Effects of Fv mutations on predicted binding to YehT

The starting design is an antibody Fv directed at YehT, a probable transcriptional regulatory protein from Bacillota. All structures and mutational effects described here come from computation, and none has been measured experimentally. Residues are numbered sequentially along each chain, not by an antibody numbering scheme.

Target sequence: MNVEIFIDDQYEETTVKIYAKTYSKEIDWIKDQVLGHPQDKITAFAGDNVEILAYKDILRFYGLDNKVYLDTMKTTYTTRLRLYQLEDRLPKKQFIKISRSEIVNLDYVKSLDLSFSGTIALELKNGQVTYVSRRSLKNFKEALGL

Starting Fv: VH: QVQLQQSGPELVRPGASVKMSCKASGYTDTDYVIHWVKQRPGQALEWIGMIISANGHATLNQKFRGKATLNVDKSSNTAYMQLSSLTSEDSAVYYCARITIRVDYWGQGTTLTVSS VL: DIQMTQSPASLSASVGETVTITCRASENIDVYLTWYQQKQGKSPQLLVYNGGRLAEGVPSRFSGSGSGTQFSLKINSLQPEDFGGYFCQHMELNRLTFGGGTKLEVK

Predicted starting complex, target first:
């Protein structure tokens, strides 16, 4: 891979051009590095502190008292995104809406009870217990291959 | 198997503060949630709040904001509740509980008597 | 916040009778209601969870039923050890809500 840098007053903004024979994974990687690909990260607030969190570190999002919270194994944050925006944004194989108020990261499900009545209770890796609503059962089961 | 051992009974004067403990033992889970519950004699249970051992985040019933403070010492597997500005209305048995998807664990209770 | 309304507040019955205790939620909670027994001076003990599943070691004379907003605990053929307190509970977003309780006394 060759890199050439041109500096001149005629350039009003920094531009990256990629010349390649074929489209490849290397081109995708370069594009993502240049654009600062934010698809796996979210801005979160803990009091006055602002942090950028990776999706892999987030156990769940939930709505309470007109605020949206998220939990990590280290602390609880707020986000300015609404649950419906998070539902659209988050990877659907990793994050599943389990009720109108809660989105869970499947990687942080510790155990579950597939009850005899067709309902599902979850325990998360931080010890929290939550429930899958009847409206969410089909999507939740499909995501787990149940 | 999980056991929750609570601190012994407390007799305190009005206006004082008290700190009671709930020690978890026996089970291999490293991360858990402890709920705190109040019960006055002959009355229903009241939820005070809960604390997440992993991150120390507490959620309180609004009724107990300014009254109760929850803490956890993860190294000793011990949760703490402090009650402040005590009155006779705070005289009760206080339980800690761990609620899972199939079983619950309850401490034996700590009796608090607030007397002049 | 979800409110749990439990009835009756007290109930007298004889050994061998069948009793029913009810709990009403102010909103739909699917099947996610739990029943506890509490003997005087003792910690609560889990009886029934998720609207109908018996906890381990609970005799089959106990049964829970209901979904949505209306729930019942039924105790068939009361035994002497069944007298005491009973209450329902629901958990949502890590918050517990308790019914007012029922005191079951021997007649």
């Amino acid at each position: 891979m060759n890199v050439e840098i041109f500096i001149d007053d005629q350039y009003e903004e920094t531009t990256v051009k990629i010349y390649a024979k074929t489209y490849s994974k290397e081109i995708d990687w370069i594009k993502d590095q240049v654009l600062g690909h934010p698809q796996d990260k979210i801005t979160a607030f803990a009091g006055d502190n602002v942090e950028i969190l990776a999706y892999k570190d987030i156990l769940r999002f939930y709505g309470l008292d007109n605020k949206v919270y998220l939990d990590t194994m280290k602390t609880t944050y707020t986000t300015r995104l609404r649950l419906y925006q998070l539902e659209d944004r988050l990877p659907k194989k990793q994050f599943i809406k389990i009720s109108r108020s809660e989105i869970v990261n499947l990687d942080y499900v510790k155990s579950l009870d597939l009850s005899f009545s067709g309902t599902i209770a979850l325990e998360l890796k931080n010890g929290q217990v939550t429930y899958v609503s009847r409206r969410s059962l089909k999507n939740f089961k499909e995501a787990l291959g149940l | 198997q999980v056991q929750l051992q609570q601190s012994g009974p407390e007799l305190v004067r009005p206006g004082a503060s008290v700190k009671m403990s709930c020690k978890a033992s026996g089970y291999t889970d490293t991360d858990y949630v402890i709920h705190w519950v109040k019960q006055r004699p002959g009355q229903a249970l009241e939820w005070i709040g809960m604390i997440i051992s992993a991150n120390g985040h507490a959620t309180l019933n609004q009724k107990f904001r300014g009254k109760a403070t929850l803490n956890v010492d993860k190294s000793s597997n011990t949760a703490y509740m402090q009650l402040s500005s005590l009155t006779s209305e705070d005289s009760a048995v206080y339980y800690c509980a761990r609620i899972t998807i199939r079983v619950d664990y309850w401490g034996q209770g700590t009796t608090l008597t607030v007397s002049s | 916040d979800i409110q749990m309304t439990q009835s009756p507040a007290s109930l007298s019955a004889s050994v061998g009778e069948t009793v029913t205790i009810t709990c009403r939620a102010s909103e739909n909670i699917d099947v996610y209601l739990t029943w506890y027994q509490q003997k005087q001076g003792k910690s609560p003990q889990l009886l029934v969870y998720n609207g109908g599943r018996l906890a381990e070691g609970v005799p089959s004379r106990f049964s829970g039923s209901g979904s949505g907003t209306q729930f019942s605990l039924k105790i068939n053929s009361l035994q002497p050890e069944d007298f005491g307190g009973y209450f329902c509970q629901h958990m949502e977003l890590n918050r517990l809500t308790f019914g007012g309780g029922t005191k079951l006394e021997v007649k």

The Fv sits across several target strands and their connecting loops. In CDR-H3, heavy-chain I101 lies against target L112, D113, A121, L122, E123 and V129, while heavy-chain R102 forms a salt bridge with target D113. Heavy-chain D31, V33 and I52 cover target N126 to Q128, and CDR-H2 also reaches target T72 to T76. Light-chain Y32 and M91 meet target Y131, light-chain R53 pairs with target D113, and light-chain L93 and N94 contact target Y62 and Q128, respectively. Each mutant is compared with the template, the best design up to that point.

Mutant 1. Heavy-chain D29E + A54Y + T100F + light-chain E27Y is a far poorer predicted binder. In the template, heavy-chain D29 forms a salt bridge with target K110, close to the acidic target E123, and light-chain E27 forms another with target R100. Heavy-chain A54 and T100 only graze the target. The mutant cannot be placed reliably, so its contacts are unknown. Removing a charge pair and adding aromatic bulk could both be costly, but no one mutation can be blamed.

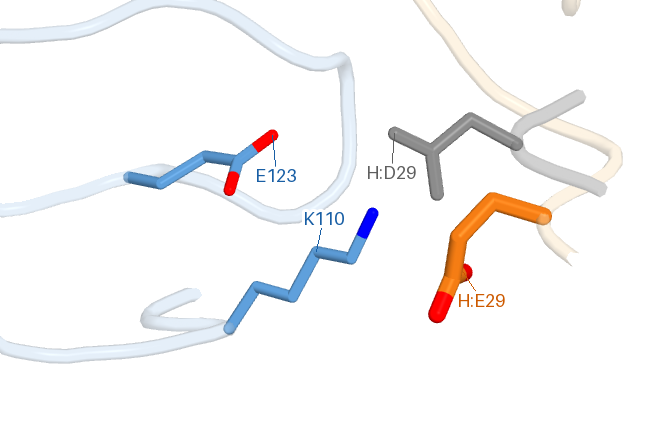
Heavy-chain D29E near target K110 and E123, with the old side chain in gray, the new one in orange and target residues in blue. Throughout, dashed lines are the polar contacts of just the one model drawn; some don't hold up in repeat predictions, and the text doesn't count them.

Mutant 2. Light-chain N94L is expected to reduce affinity greatly. The template's asparagine, in CDR-L3, rests against target Q128 and hydrogen-bonds to it. Leucine is similar in size but has no side-chain donor or acceptor, and the model finds no dependable binding mode for the mutant. This suggests that the polar patch around target Q128 is poorly served by a purely hydrophobic side chain.

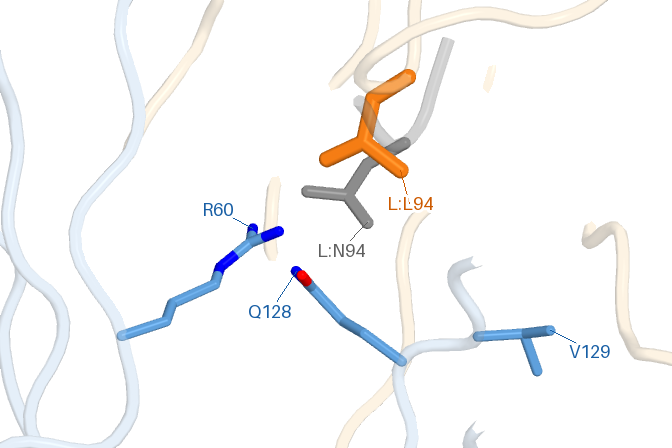
Light-chain N94L with target R60, Q128 and V129.

Mutant 3. Heavy-chain R102K leaves predicted affinity about the same. Arginine lies against target D113 and forms a salt bridge with it, whereas lysine keeps the charge but makes only marginal contact. Light-chain R53 also loses its contact with target F116. The heavy-chain salt bridge appears to contribute little, and the template is kept.

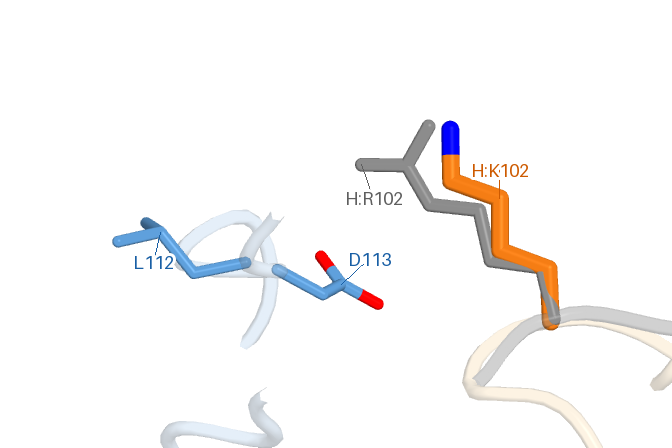
Heavy-chain R102K beside target L112 and D113.

Mutant 4. With heavy-chain R102N, the design again ranks level with the template. The short, neutral asparagine only brushes target D113, and light-chain R53 gains a contact with target S115. Even the positive charge seems dispensable at this position, perhaps because light-chain R53 also pairs with target D113. The mutation is not carried forward.

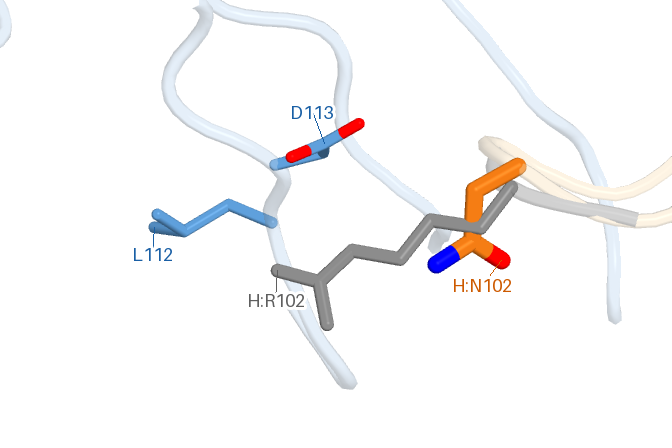
Heavy-chain R102N beside target L112 and D113.

Mutant 5. For heavy-chain N55Q + R98K + I101R + light-chain D30Y, predicted affinity falls sharply. In the template, heavy-chain N55 and light-chain D30 hydrogen-bond to the backbone of target T72 and R134, respectively, and heavy-chain R98 sits near the like-charged target K110. Heavy-chain I101 covers a largely hydrophobic strand surface that includes target A121, L122 and V129. No trustworthy complex is obtained for the mutant. Burying a long, charged arginine on that surface is a plausible cause, although the other mutations may share the responsibility.

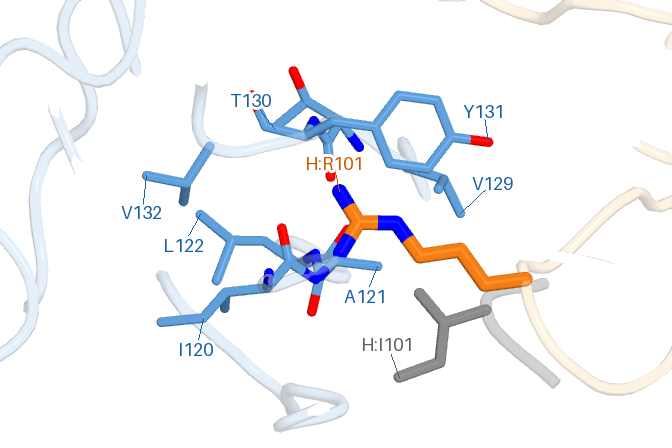
Heavy-chain I101R, laid onto the template's pose, with target residues including A121, L122, V129 and Y131.

Mutant 6. Heavy-chain Y32A has no appreciable effect on predicted affinity. Tyrosine and alanine at this CDR-H1 position both skim target N126 and G127, so the ring apparently supplies little to the interface. Elsewhere, light-chain L93 gains a contact with target L64. The template is unchanged.

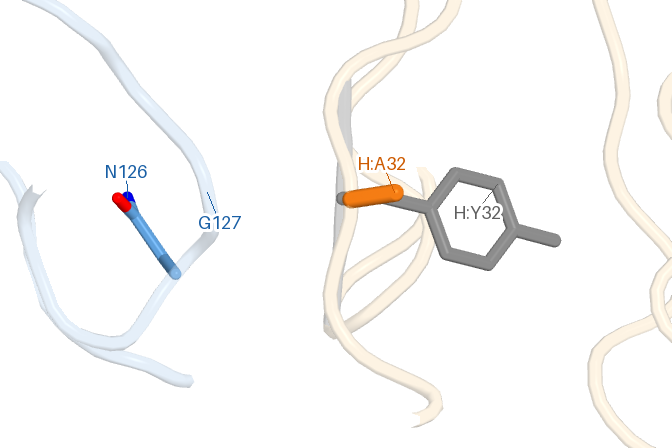
Heavy-chain Y32A near target N126 and G127.

Mutant 7. Light-chain L93N is expected to enhance affinity, and this mutant becomes the template. Asparagine preserves the contact that leucine makes with target Y62 and adds a hydrogen bond to the backbone of target G63. An amide can satisfy an exposed strand backbone as leucine cannot, which probably explains the gain. Elsewhere, light-chain R53 shifts from target F116 to S115, and heavy-chain V33 loses touch with target G127.

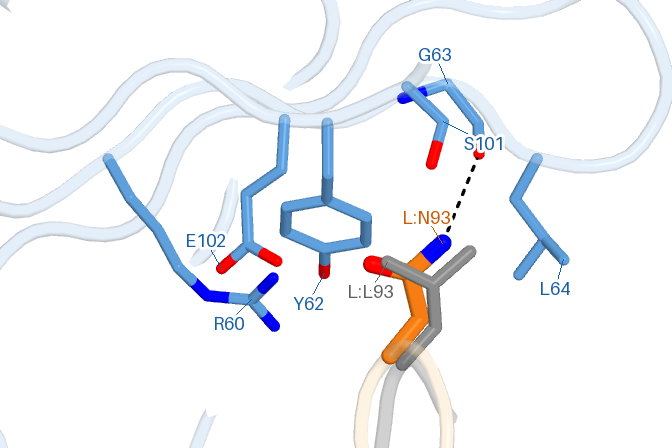
Light-chain L93N with target R60, Y62, G63 and E102.

Mutant 8. The heavy-chain Y32L mutant ranks lower than the template. Tyrosine is in faint contact with target N126 and G127, and leucine with N126 alone. Heavy-chain V33 regains target G127, while light-chain D30 and Y32 lose contact with target S133 and V132, respectively. Since alanine is tolerated here, loss of the ring is an unlikely cause, and the local contacts do not explain the result.

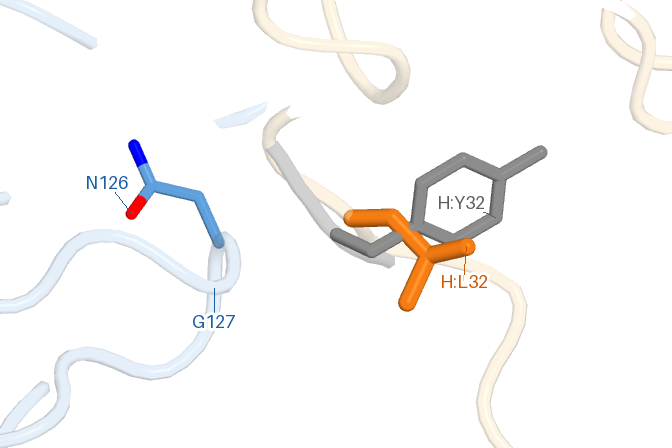
Heavy-chain Y32L near target N126 and G127.

Mutant 9. Light-chain R53Y makes the Fv a poorer predicted binder. Arginine, in CDR-L2, forms a salt bridge with target D113 and touches target S115. Tyrosine instead lies against target F116 and hydrogen-bonds to the backbone of target S117. Heavy-chain I101 trades target L112 for F116, and light-chain D30 gains a salt bridge with target R134. A flexible, positive side chain may suit the region around target D113 and S115 better than a rigid ring, though the wider rearrangement makes this uncertain.

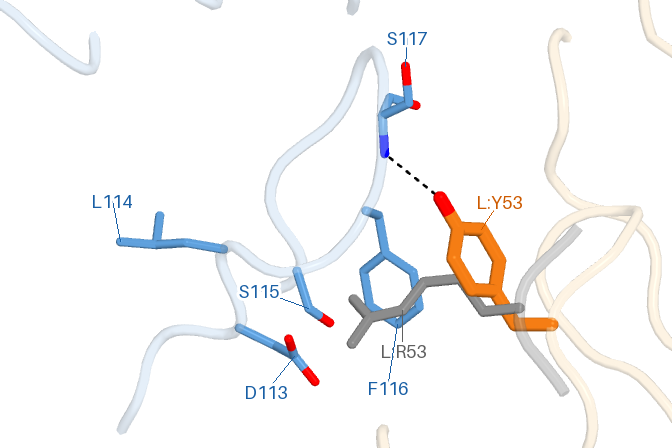
Light-chain R53Y alongside target D113, S115, F116 and S117.

Mutant 10. With light-chain Y32I, predicted affinity rises, and the mutation is carried forward. Isoleucine retains tyrosine's contacts with target T119 and Y131 but gives up its hydrogen bonds to the backbone of target I120 and V132. Nearby, light-chain V31 reaches target G118, light-chain Y49 meets target F116, and light-chain N50 hydrogen-bonds to target Y131. Heavy-chain R98 also ceases to sit close to the like-charged target K110. The smaller side chain may let the light chain settle against the target loop, outweighing the lost hydrogen bonds.

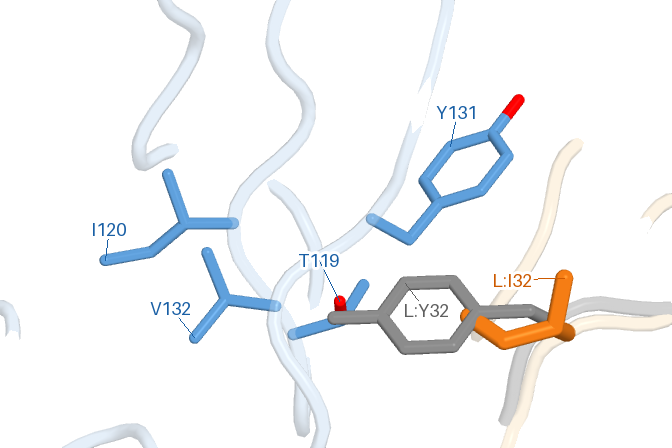
Light-chain Y32I with target T119, I120, Y131 and V132.

Mutant 11. Heavy-chain I99L ranks about the same as the template and is not kept. Either isomer at this CDR-H3 position has only glancing contact with target V129, consistent with a minor role in the interface. Light-chain N93 gains a hydrogen bond to target S101, while light-chain R53 loses its salt bridge with target D113 and light-chain M91 loses target Y131.

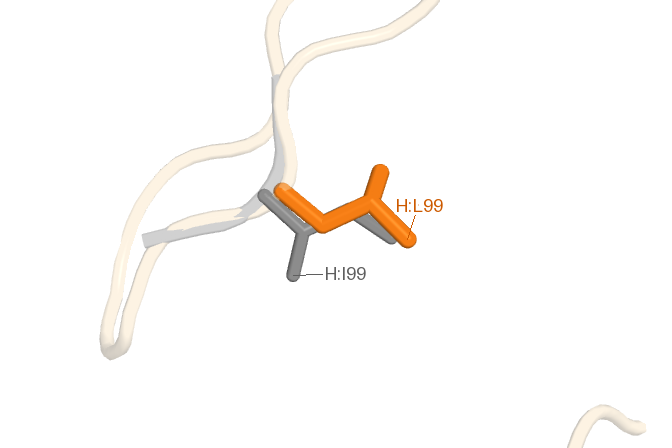
Heavy-chain I99L, with no target residue close enough to be drawn.

Mutant 12. Heavy-chain V33F + light-chain I32V + Y49E + N94D is expected to reduce affinity substantially. Heavy-chain F33 extends valine's contact with target Q128 to N126 and G127, while heavy-chain I52 loses target N126. Light-chain V32 keeps target Y131 but no longer reaches T119, and light-chain E49 puts a charge against target F116 in place of a ring. Light-chain D94 hydrogen-bonds to target Q128 and forms a salt bridge with target R60, but also lies near the acidic target D71. Crowding, lost hydrophobic contact and charge repulsion are all possible causes that this mutant cannot separate.

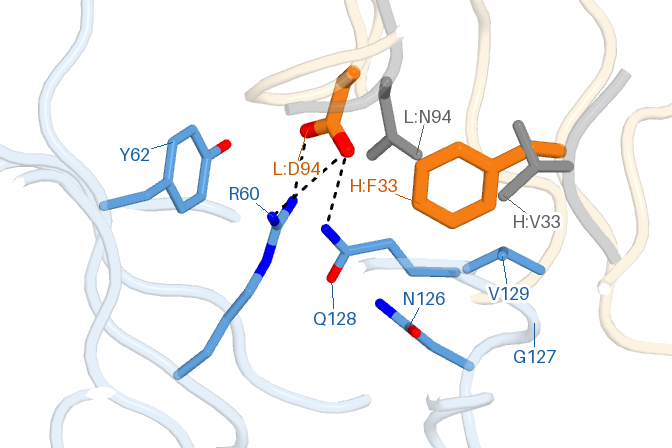
Heavy-chain V33F and light-chain N94D with target R60, Y62, N126, G127 and Q128.

Mutant 13. Predicted affinity is essentially unchanged by heavy-chain D31N. Aspartate and asparagine both rest on target N126, and the amide adds a hydrogen bond to the backbone of target K125. At this loop, the new bond may merely replace one made with water. The template is retained.

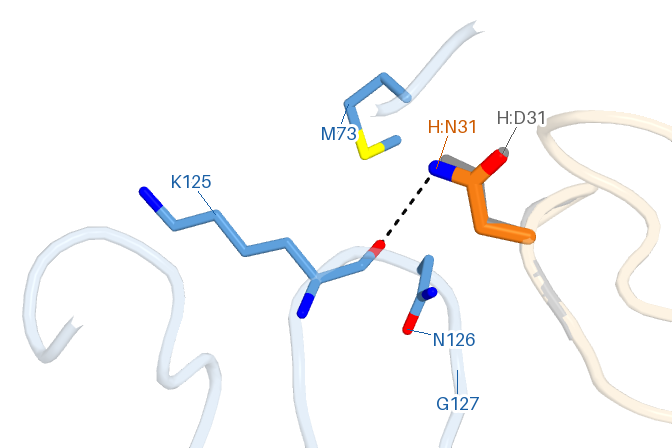
Heavy-chain D31N near target M73, K125 and N126.

Mutant 14. Light-chain E92Y is neither a better nor a poorer predicted binder. Glutamate scarcely reaches target R100 and S101, whereas tyrosine lies against S101 and hydrogen-bonds to both its side chain and its backbone. Further contacts appear, including heavy-chain I101 with target S111 and light-chain N50 with target F116. These additions bring no evident benefit, and the mutation is not adopted.

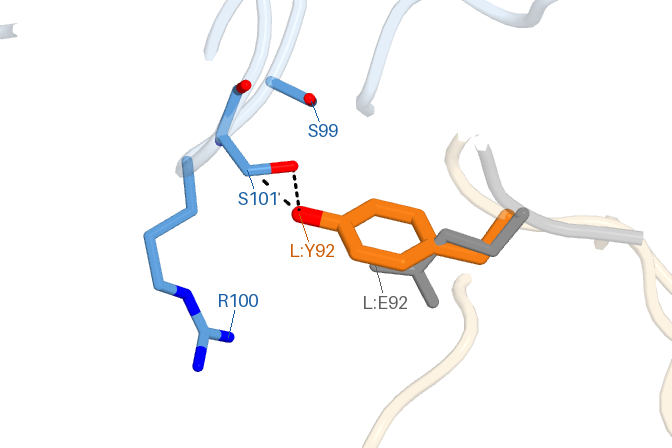
Light-chain E92Y beside target S99, R100 and S101.

Mutant 15. Heavy-chain D31N + M50I + light-chain G51D + R53K ranks higher and becomes the template. Heavy-chain N31 stays on target N126, and heavy-chain position 50 makes no persistent target contact as either residue. Where light-chain G51 only grazes target S117, aspartate lies against F116 and S117 and hydrogen-bonds to the S117 backbone. Light-chain K53 gives up arginine's salt bridge with target D113, but contacts target S115 and F116 and hydrogen-bonds to the S115 backbone. Light-chain N50 also reaches target F116, though it loses its hydrogen bond to target Y131. Because heavy-chain D31N alone is neutral, a closer fit of CDR-L2 to the target loop is a reasonable explanation, but no individual mutation can be credited.

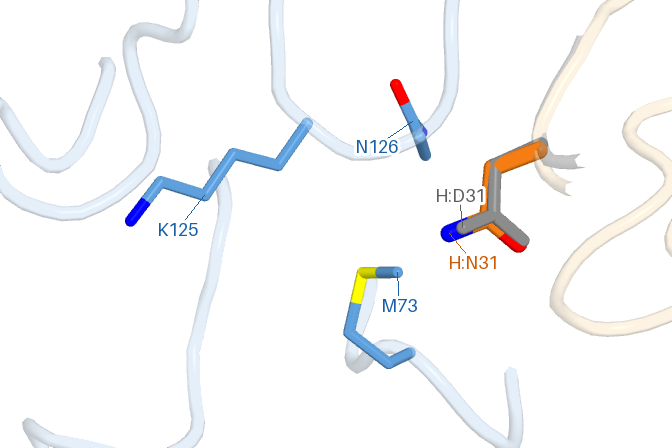
Heavy-chain D31N with target M73, K125 and N126.

Mutant 16. Heavy-chain V33Y causes a large fall in predicted affinity. Tyrosine contacts the same target residues as valine, G127 and Q128. However, heavy-chain I52 loses target N126, heavy-chain I101 loses target L122, and light-chain D51 no longer rests against target S117. A few contacts are gained, including the hydrogen bond from light-chain N50 to target Y131. The ring is probably too large for this site and disturbs the seating of the surrounding loops.

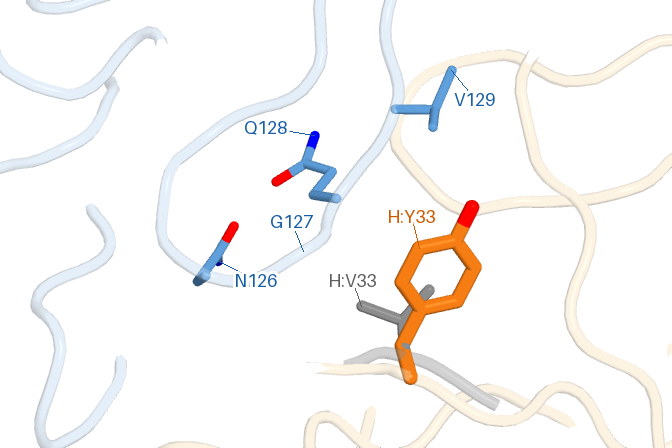
Heavy-chain V33Y facing target N126, G127, Q128 and V129.

Mutant 17. Heavy-chain V33L + R102K + light-chain Y49H + N50H ranks far lower than the template. Heavy-chain L33 still meets target G127 and Q128, but heavy-chain K102 loses arginine's salt bridge with target D113 and its hydrogen bond to target S115. Both light-chain histidines keep contact with target F116, and H50 adds target Y131. Light-chain D51 no longer rests against target S117, and light-chain K53 loses its hydrogen bond to the target S115 backbone. Every mutant that enlarges heavy-chain V33 fares badly, which makes the leucine a suspect, but disruption of CDR-L2 could matter as much.

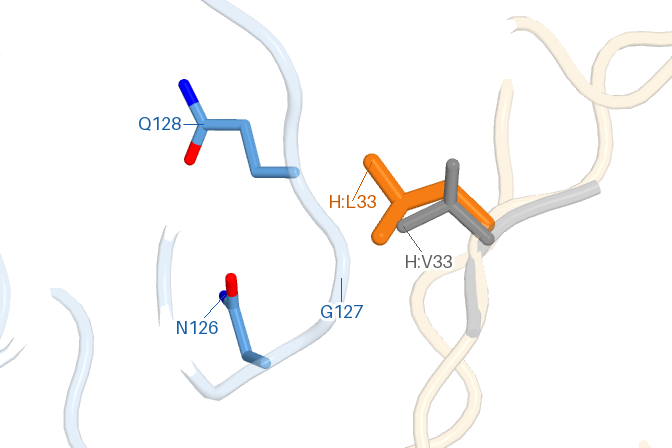
Heavy-chain V33L facing target N126, G127 and Q128.

The best design overall is mutant 15, which carries heavy-chain D31N + M50I + light-chain Y32I + G51D + R53K + L93N relative to the start. It is a far better predicted binder than the starting Fv, and its interface is modelled with confidence.

Final Fv: VH: QVQLQQSGPELVRPGASVKMSCKASGYTDTNYVIHWVKQRPGQALEWIGIIISANGHATLNQKFRGKATLNVDKSSNTAYMQLSSLTSEDSAVYYCARITIRVDYWGQGTTLTVSS VL: DIQMTQSPASLSASVGETVTITCRASENIDVILTWYQQKQGKSPQLLVYNDGKLAEGVPSRFSGSGSGTQFSLKINSLQPEDFGGYFCQHMENNRLTFGGGTKLEVK

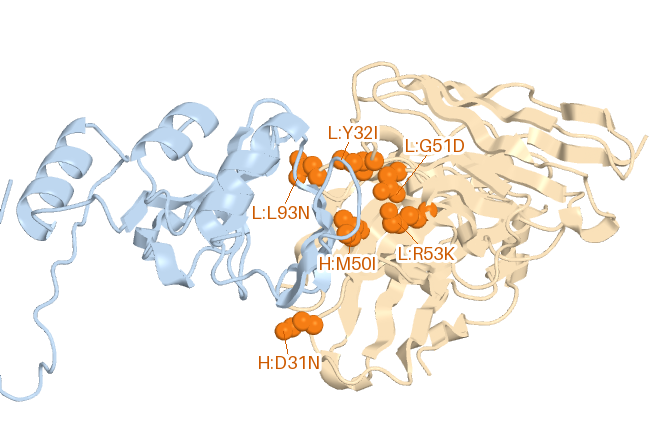
The final complex, with the target in pale blue, the Fv in pale orange and the side chains that differ from the start as orange spheres.

The predictions favor compact hydrophobic side chains over the target's strands. Heavy-chain I101 covers target A121, L122 and V129, heavy-chain V33 fits against target G127 and Q128, and light-chain I32 and M91 meet target Y131. Around this core they favor small polar residues, with light-chain N94 hydrogen-bonded to target Q128 and light-chain N93 to target R60 and the G63 backbone. The target loop from S115 to S117 appears well served by light-chain Y49, N50, D51 and K53, which surround target F116 and bond to the neighbouring backbone, although their individual contributions are unresolved.

Heavy-chain R102 tolerates replacement in the starting design, and extra hydrogen bonds from heavy-chain position 31 or light-chain position 92 bring no predicted gain on their own. The predictions argue against enlarging heavy-chain V33, against leucine at light-chain position 94 or heavy-chain position 32, and against tyrosine at light-chain position 53. Less certainly, since it is tested only in combination, they also disfavor a charged residue at heavy-chain position 101.